Side-chain replacements in a minibinder against a Flavobacteriales HIT family protein

The target is a HIT family protein from Flavobacteriales, possibly just one domain of it.

Target sequence: MTSIFSKIVKNELNCFKIHEDKNHLAFLDIRPNTKGHTLCIPKKENDYIFDLSEKEFLDLMKFARIVAVGLKKVIDCSRIAISVVGLEINHTHIHLIPINSMDDLNFNYNVSFSEEEMKNIAEKIKDSISY

Starting minibinder: SEEEEEEEEEEERIRKIIREYREEFYEMMREFRKSPGKLGKDERKEQKRAIKRYFREQIRMLRQYLDAQGFDGPLYGEAEDFLREIDRN

A model of the two together, with the target as the first chain:
Amino acid sequence: MTSIFSKIVKNELNCFKIHEDKNHLAFLDIRPNTKGHTLCIPKKENDYIFDLSEKEFLDLMKFARIVAVGLKKVIDCSRIAISVVGLEINHTHIHLIPINSMDDLNFNYNVSFSEEEMKNIAEKIKDSISY
Amino acid sequence: SEEEEEEEEEEERIRKIIREYREEFYEMMREFRKSPGKLGKDERKEQKRAIKRYFREQIRMLRQYLDAQGFDGPLYGEAEDFLREIDRN
Repeated sequence: MTSIFSKIVKNELNCFKIHEDKNHLAFLDIRPNTKGHTLCIPKKENDYIFDLSEKEFLDLMKFARIVAVGLKKVIDCSRIAISVVGLEINHTHIHLIPINSMDDLNFNYNVSFSEEEMKNIAEKIKDSISY
Repeated sequence: SEEEEEEEEEEERIRKIIREYREEFYEMMREFRKSPGKLGKDERKEQKRAIKRYFREQIRMLRQYLDAQGFDGPLYGEAEDFLREIDRN
């Protein structure tokens, strides 16, 4: 069995890739709370984030921090919120959400972007991480 | 056009994904039903719920993907049909 996120890792489903290393992938959430809402996942399929070994957990968080720093450079926002929920899909994922108010953390709301806008957003963030 | 061909190829990949999840679901349910009664009634009930929840979560995420990508016709309907199949089993 493989999750939908594992199918993205295997290129069976498309995504707007932000960053990648040997064990991790970051891509734009397709139903973003705000512009730049990004998901960071381990490539190894794991449901509950706290079932990761200490090393796996710390490596994932280090990866997410790199992405968050790049995200903040590109997206006009007060800060990047970090959240782990995991009730909607059984594959560990960290939410990185550019926010200006607490209302931006309401998962019942989202904003829409065209495919071209999403590609441009992803490319700008990706470029910011190169250093 | 090239855009229409790329969209049709993606639709076929997604249809394949749904078919594979459907096949896996029924295989797991078949194996679940063949299990000896080693587990208690509550434990078997929880095992069944875990199987259904796993596939429901995948298909709900796929449905969101389809909606966001503009595949809100037949493929979206196939995902919804499978969600109903999961609930009925």

All structures and binding outcomes here are computed predictions, not assay measurements.

Step 1. The starting design takes p.Arg13Lys and p.Gln58Asn. Binder Arg13 grazes target Glu12 and Asn14, while Gln58 rests on target Ser3 and hydrogen-bonds to the Ile4 backbone. The variant's predicted engagement with the target intensifies, so it becomes the template, the design that further steps build on and are compared with. Lys13 stays peripheral. Asn58 keeps the old contacts, leans on target Ile4 and adds a hydrogen bond to Asn90, so the shorter amide may fit better.

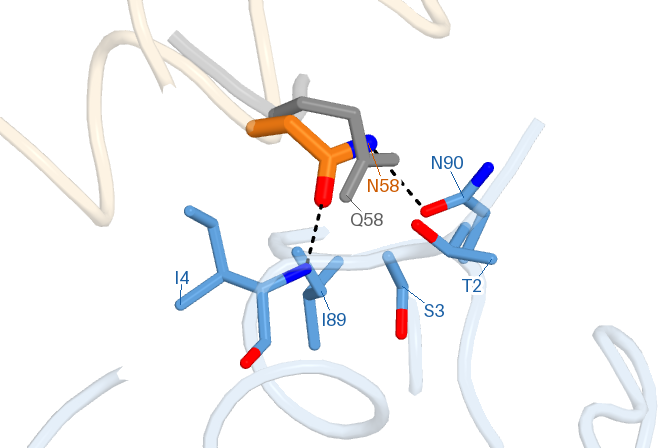
The p.Gln58Asn site near target Ser3, Ile4 and Asn90, with the old side chain gray, the new one orange and target residues blue. In every panel, a dashed line is a polar contact in that particular model; the description keeps to bonds found in a majority of the models.

Step 2. The replacements are p.Phe55Pro and p.Leu62Lys, both in the binder's second helix. Phe55 lies against target Met1, and Leu62 against Ile4 and Leu13. Looking at this pair, the predicted binding verdict is strongly unfavorable. No reliable binding arrangement emerges. Proline tends to disrupt helices and lysine brings charge to a greasy patch, so either could be responsible.

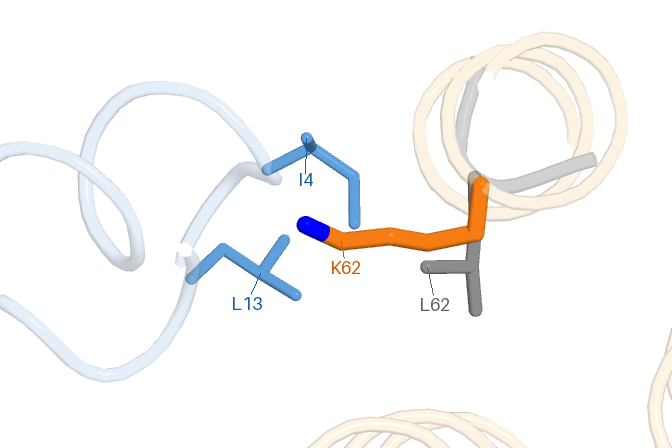
Binder p.Leu62Lys, overlaid on the template's pose, beside target Ile4 and Leu13.

Step 3. In the first helix, p.Glu20Ala and p.Glu24Asn replace acids that only brush target Lys7 and Met1, respectively. Put simply, the pair is expected to make this binder stick much less tightly. Neither new residue holds a consistent contact. Such light contacts hardly explain the drop, though lost attraction to Lys7 may contribute.

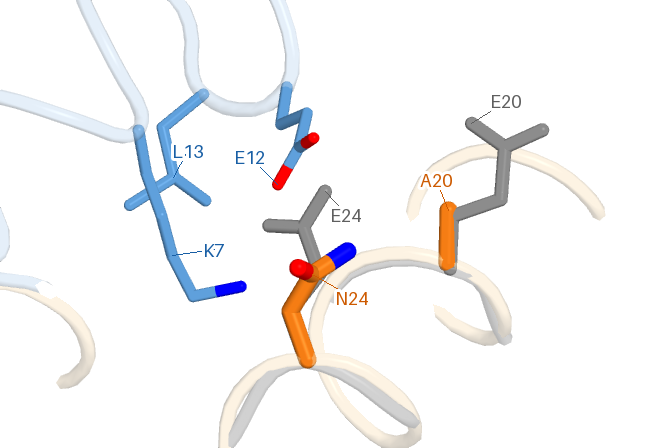
Binder p.Glu24Asn and p.Glu20Ala with target Lys7, Glu12 and Leu13, the template overlaid on the variant's pose.

Step 4. Next come p.Glu20Ile and p.Tyr21His. Binder Glu20 skims target Lys7, while Tyr21 contacts Ile4 and Lys7 and hydrogen-bonds to the Thr2 and Ile4 backbone. The variant's engagement likely fades sharply. The model finds no convincing placement for it. Histidine may not reach the backbone as tyrosine does, and the acid near Lys7 is gone too.

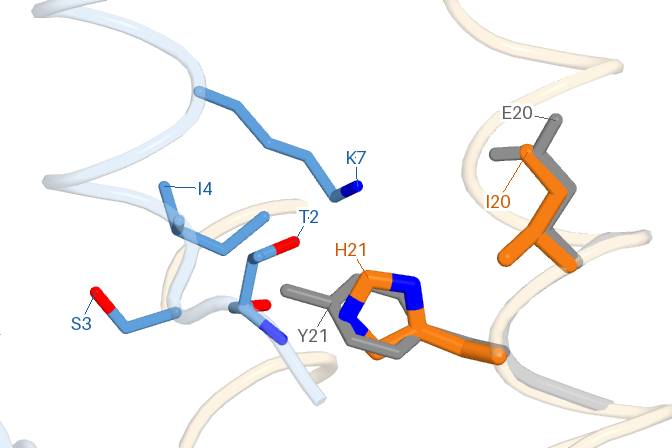
Binder p.Tyr21His and p.Glu20Ile, overlaid on the template's pose, near target Thr2, Ser3, Ile4 and Lys7.

Step 5. This step pairs p.Glu57Gln with p.Tyr65Thr. Binder Glu57 sits against target Glu88 and Ile89, and Tyr65 against Leu13. The computed verdict is heavily unfavorable. The binder docks differently, with Gln57 on target Ile30 and Thr65 just reaching Ser114 and Glu115. Losing the large ring on Leu13 plausibly removes an anchor.

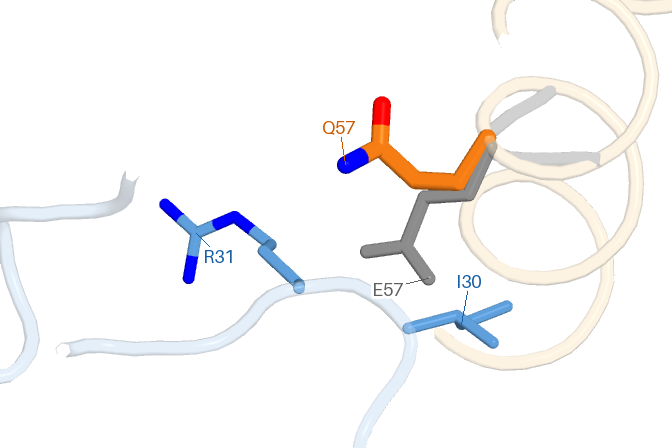
Binder p.Glu57Gln by target Ile30 and Arg31, the template overlaid on the variant's pose.

Step 6. Here the changes are p.Ile17Tyr and p.Glu57Tyr. Binder Ile17 nestles among target Lys7, Glu12 and Leu13, and Glu57 meets Glu88 and Ile89. In short, the two are predicted to loosen the binder's hold severely. Its position on the target becomes uncertain. One or both rings may be too bulky for sites that are already occupied.

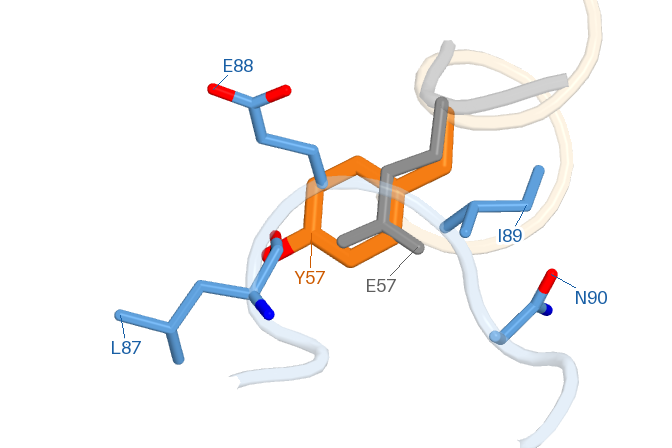
Binder p.Glu57Tyr with target Leu87, Glu88, Ile89 and Asn90.

Step 7. The template takes p.Gln64Arg and p.Ala68Tyr. Binder Gln64 touches target Arg31, and Ala68 touches Ile30. Engagement likely intensifies, and this variant becomes the template. Arg64 adds contact with target Ile30 and a salt bridge to Glu88, despite lying near the positive Arg31. Tyr68 spans target Phe16 and Ile30 and hydrogen-bonds to the Phe113 backbone. Both longer side chains seem to reach unused surface, so the credit cannot be divided.

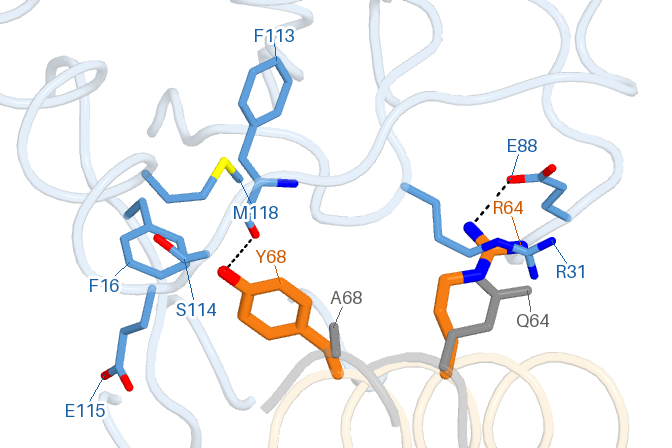
Binder p.Ala68Tyr and p.Gln64Arg among target Phe16, Arg31, Glu88 and Phe113.

Step 8. Now p.Glu24Ala accompanies p.Tyr65Ile. Binder Glu24 lies on target Met1, while Tyr65 covers Leu13 and Ile30 and hydrogen-bonds to the Asn14 backbone. For this pair, the modelled verdict is unfavorable. Ala24 still meets target Met1, but Ile65 retains only Ile30, suggesting that it cannot cover the site as the ring does.

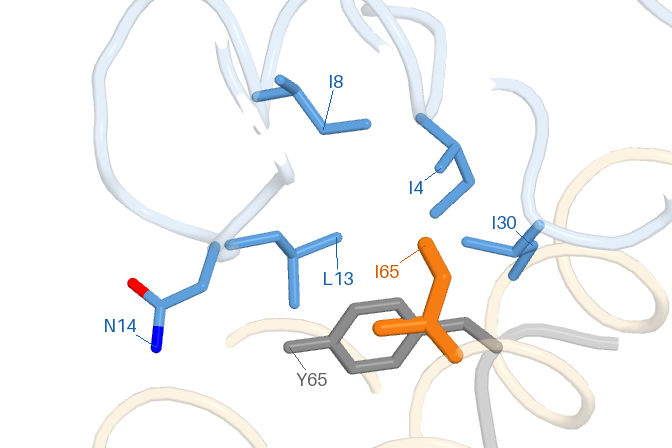
Binder p.Tyr65Ile near target Leu13, Asn14 and Ile30.

Step 9. The replacements are p.Glu20Val and p.Tyr68Thr. Binder Glu20 lightly meets target Lys7, and Tyr68 contacts Phe16, Ile30 and the Phe113 backbone. Put simply, the binder is predicted to stick far less tightly. Val20 has no lasting partner, and Thr68 keeps only target Ile30. Threonine is probably too short, although losing the acid at position 20 may also count.

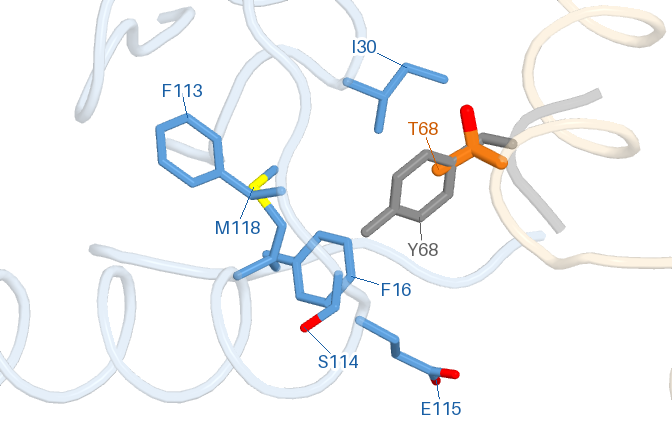
Binder p.Tyr68Thr beside target Phe16, Ile30 and Phe113.

Step 10. This variant carries p.Glu10Thr and p.Tyr65Met. Binder Glu10 grazes target Leu13 and Asn14, and Tyr65 engages Leu13, Ile30 and the Asn14 backbone. Its engagement likely fades. Thr10 drops out of contact, while Met65 touches target Ile8, Leu13 and Ile30 without the hydrogen bond. A flexible hydrophobic chain may be an imperfect substitute for a rigid ring.

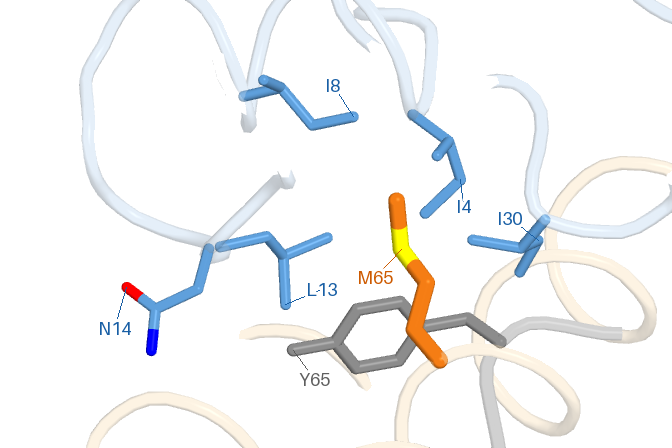
Binder p.Tyr65Met among target Ile8, Leu13, Asn14 and Ile30.

Step 11. With p.Lys13Leu and p.Tyr65Ala, the binder swaps a lysine resting on target Glu12 and the tyrosine at Leu13, Asn14 and Ile30. The predicted verdict is very unfavorable. Binder Leu13 only skims target Glu12, and Ala65 keeps just target Leu13. Alanine presumably leaves a gap, and the positive charge beside Glu12 disappears as well.

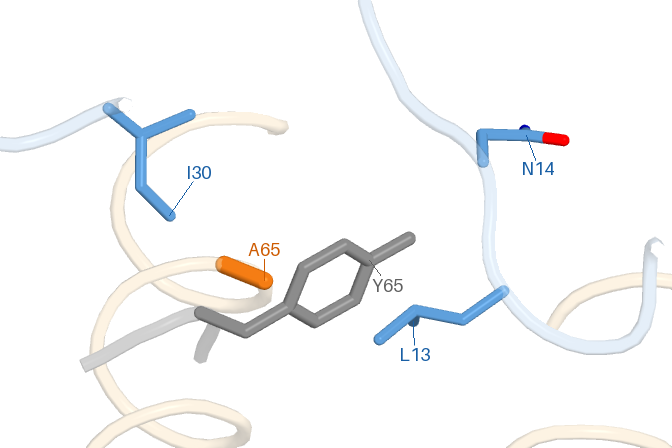
Binder p.Tyr65Ala with target Leu13, Asn14 and Ile30.

Step 12. Next are p.Arg64Leu and p.Tyr65His. Binder Arg64 contacts target Ile30 and Arg31 and pairs with Glu88, while Tyr65 contacts Leu13, Asn14 and Ile30. In plain terms, the binder is expected to hold on less tightly. Leu64 retains only target Arg31. His65 keeps Leu13 and Ile30 but misses the Asn14 backbone. Shorter reach at either position could explain the decline.

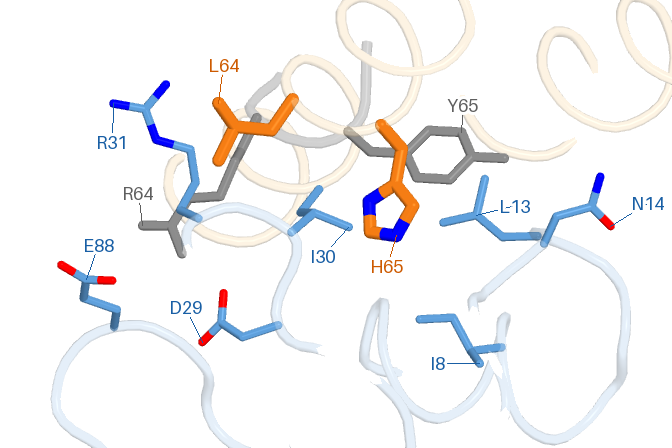
Binder p.Tyr65His and p.Arg64Leu near target Leu13, Asn14, Ile30, Arg31 and Glu88.

Step 13. The template takes p.Met61Tyr and p.Gln69Phe. Binder Met61 sits against target Ile4, Phe5 and Ile89, whereas Gln69 has no regular partner. Predicted engagement intensifies, making this the new template. Tyr61 keeps those contacts and adds target Ile8, and Phe69 reaches Phe16 and Glu115. Fuller hydrophobic coverage may outweigh the accompanying loss of the salt bridge from binder Arg64 to target Glu88.

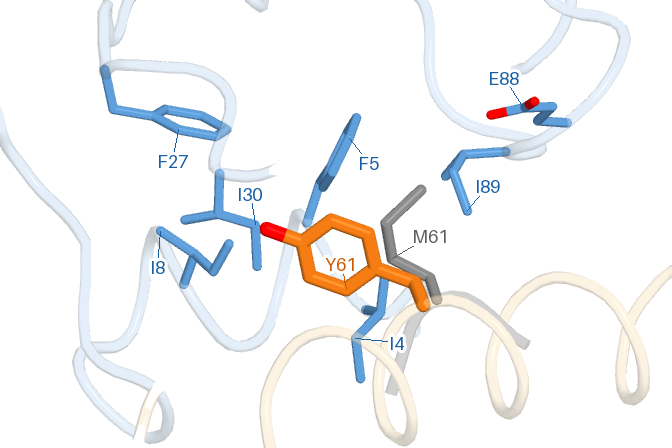
Binder p.Met61Tyr among target Ile4, Phe5, Ile8 and Ile89.

Step 14. This step combines p.Tyr21Glu and p.Glu57Gln. Binder Tyr21 touches target Lys7 and hydrogen-bonds to the Thr2 and Ile4 backbone, while Glu57 lies on Glu88. The computed verdict is neutral, and the template stays. Glu21 forms a salt bridge with target Lys7, and Gln57 contacts Glu88 and Asn90 and hydrogen-bonds to the Leu87 backbone. These gains may offset the tyrosine's loss. The tolerance of Gln57 here also points toward p.Tyr65Thr as the trouble in step 5.

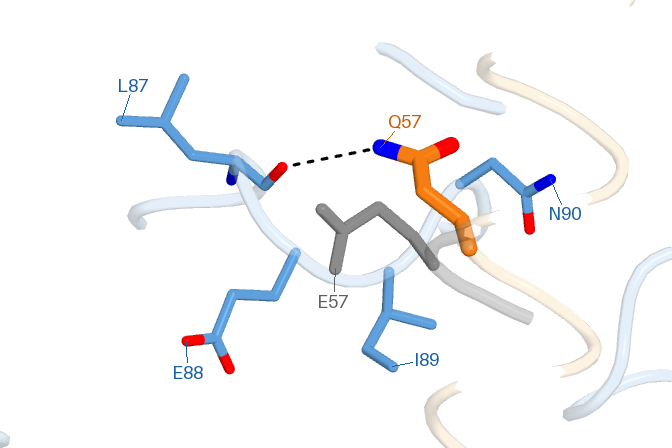
Binder p.Glu57Gln alongside target Leu87, Glu88, Ile89 and Asn90.

Step 15. The replacements are p.Asn58Tyr and p.Phe69Glu. Binder Asn58 touches target Ile4 and hydrogen-bonds to its backbone, and Phe69 rests on Phe16 and Glu115. Put simply, the binder is modelled to stick much less tightly. Tyr58 spreads over target Met1, Ser3, Ile4 and Ile89 and hydrogen-bonds to Asn90, but gives up the backbone bond. Glu69 lands near the likewise negative target Glu115. Repulsion and the lost bond are both plausible causes.

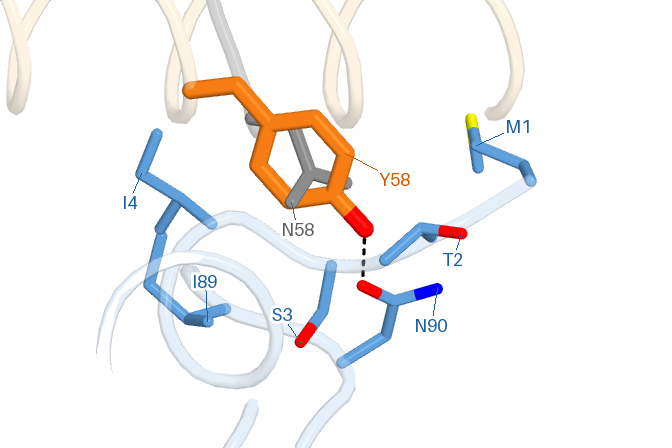
Binder p.Asn58Tyr with target Met1, Ser3, Ile4, Ile89 and Asn90.

Step 16. Now come p.Tyr54His and p.Phe69Val. Binder Tyr54 contacts target Met1 and Asn90 and hydrogen-bonds to the Ser3 backbone, while Phe69 meets Phe16 and Glu115. The variant's engagement likely intensifies, and it takes over as the template. His54 stays on target Met1 and bonds to the Thr2 backbone instead, and Val69 keeps only Glu115. Smaller side chains may let the helices settle better, but the contacts give no clear explanation.

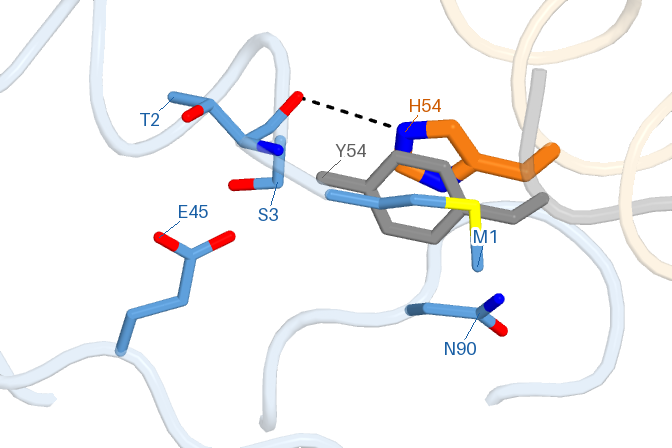
Binder p.Tyr54His near target Met1, Thr2, Ser3 and Asn90.

Step 17. Here p.Glu6Arg joins p.Tyr65Ile. Binder Glu6 makes no consistent contact, and Tyr65 now rests on target Leu13 and Asn14 without its earlier hydrogen bond. The predicted verdict is unfavorable. Arg6 just brushes target Glu115, and Ile65 contacts Leu13 and Ile30 but not Asn14. With no hydrogen bond left to lose, this suggests that tyrosine's size and shape matter in themselves.

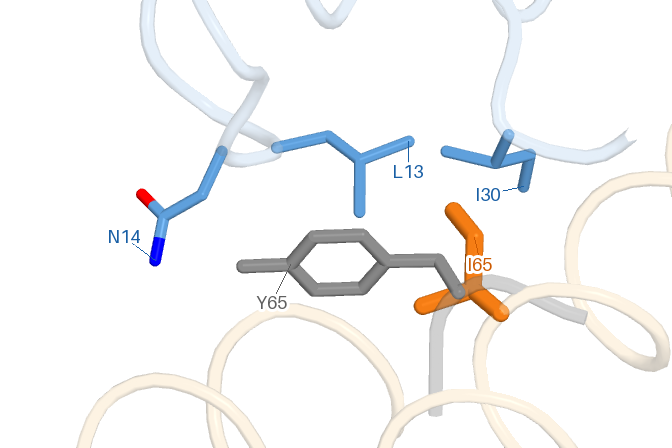
Binder p.Tyr65Ile beside target Leu13, Asn14 and Ile30.

Step 18. The template takes p.Ile17Val and p.Glu20Asp. Binder Ile17 contacts target Lys7, Glu12 and Leu13, and Glu20 forms a salt bridge with Lys7 while lying near the negative Glu12. Simply put, the binder is expected to stick about as tightly as before, so the template stays. Val17 loses target Leu13, and Asp20 only grazes Lys7. Both preserve the original chemistry, which may be why shortening is tolerated.

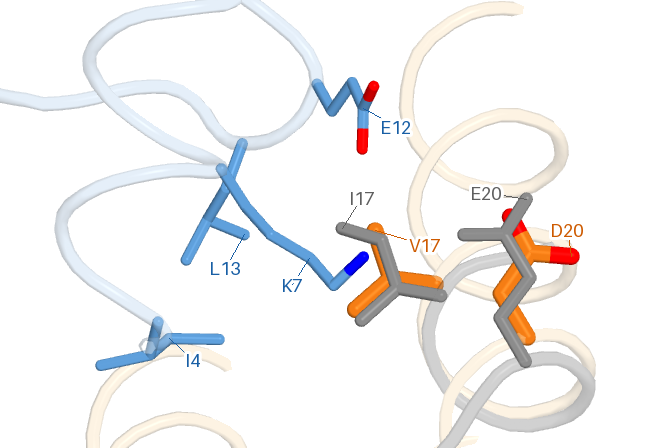
Binder p.Ile17Val and p.Glu20Asp near target Ile4, Lys7, Glu12 and Leu13.

The best design overall comes from step 16. It carries p.Arg13Lys, p.Tyr54His, p.Gln58Asn, p.Met61Tyr, p.Gln64Arg, p.Ala68Tyr and p.Gln69Val, and is predicted to bind far better than the starting design, with a confidently modelled interface.

Final minibinder: SEEEEEEEEEEEKIRKIIREYREEFYEMMREFRKSPGKLGKDERKEQKRAIKRHFRENIRYLRRYLDYVGFDGPLYGEAEDFLREIDRN

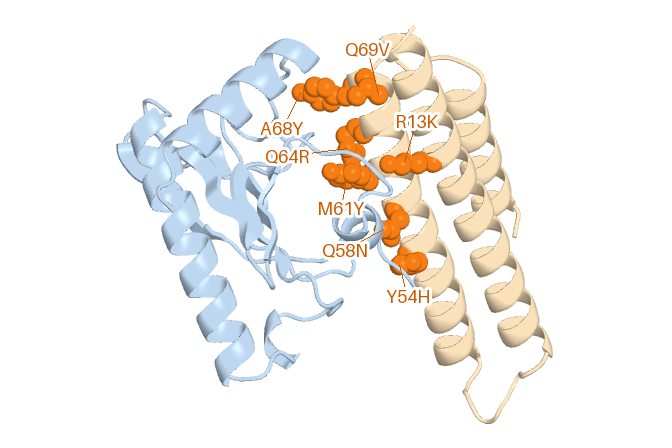
The whole final complex, with the target pale blue, the binder pale orange and side chains that differ from the start as orange spheres.

So what does this target want? Since every step changes a pair of residues, single-position lessons remain inferences. The predictions favor large aromatics along the binder's second helix: Tyr61 over target Ile4, Phe5, Ile8, Leu13 and Ile30, Tyr65 on Leu13 and Asn14, and Tyr68 reaching Ile30, Phe113 and Met118. Every variant that replaces Tyr65 fares worse. Hydrophobic binder Ile17 and Leu62 also cover target Leu13, while Met28 and Phe55 cover Met1, and the long Arg64 lies across Ile30 and Arg31.

The target's N-terminal backbone suits hydrogen-bonding side chains, here binder Tyr21, His54 and Asn58, although glutamate at 21 is tolerated alongside Gln57. The predictions also favor an acid at binder position 20, near target Lys7, and an uncharged residue such as valine at 69, beside target Glu115. They argue against shrinking positions 65 or 68 and, more tentatively, against proline at 55, charge at 62, an acid at 69 and bulky rings at 17, 57 or 58.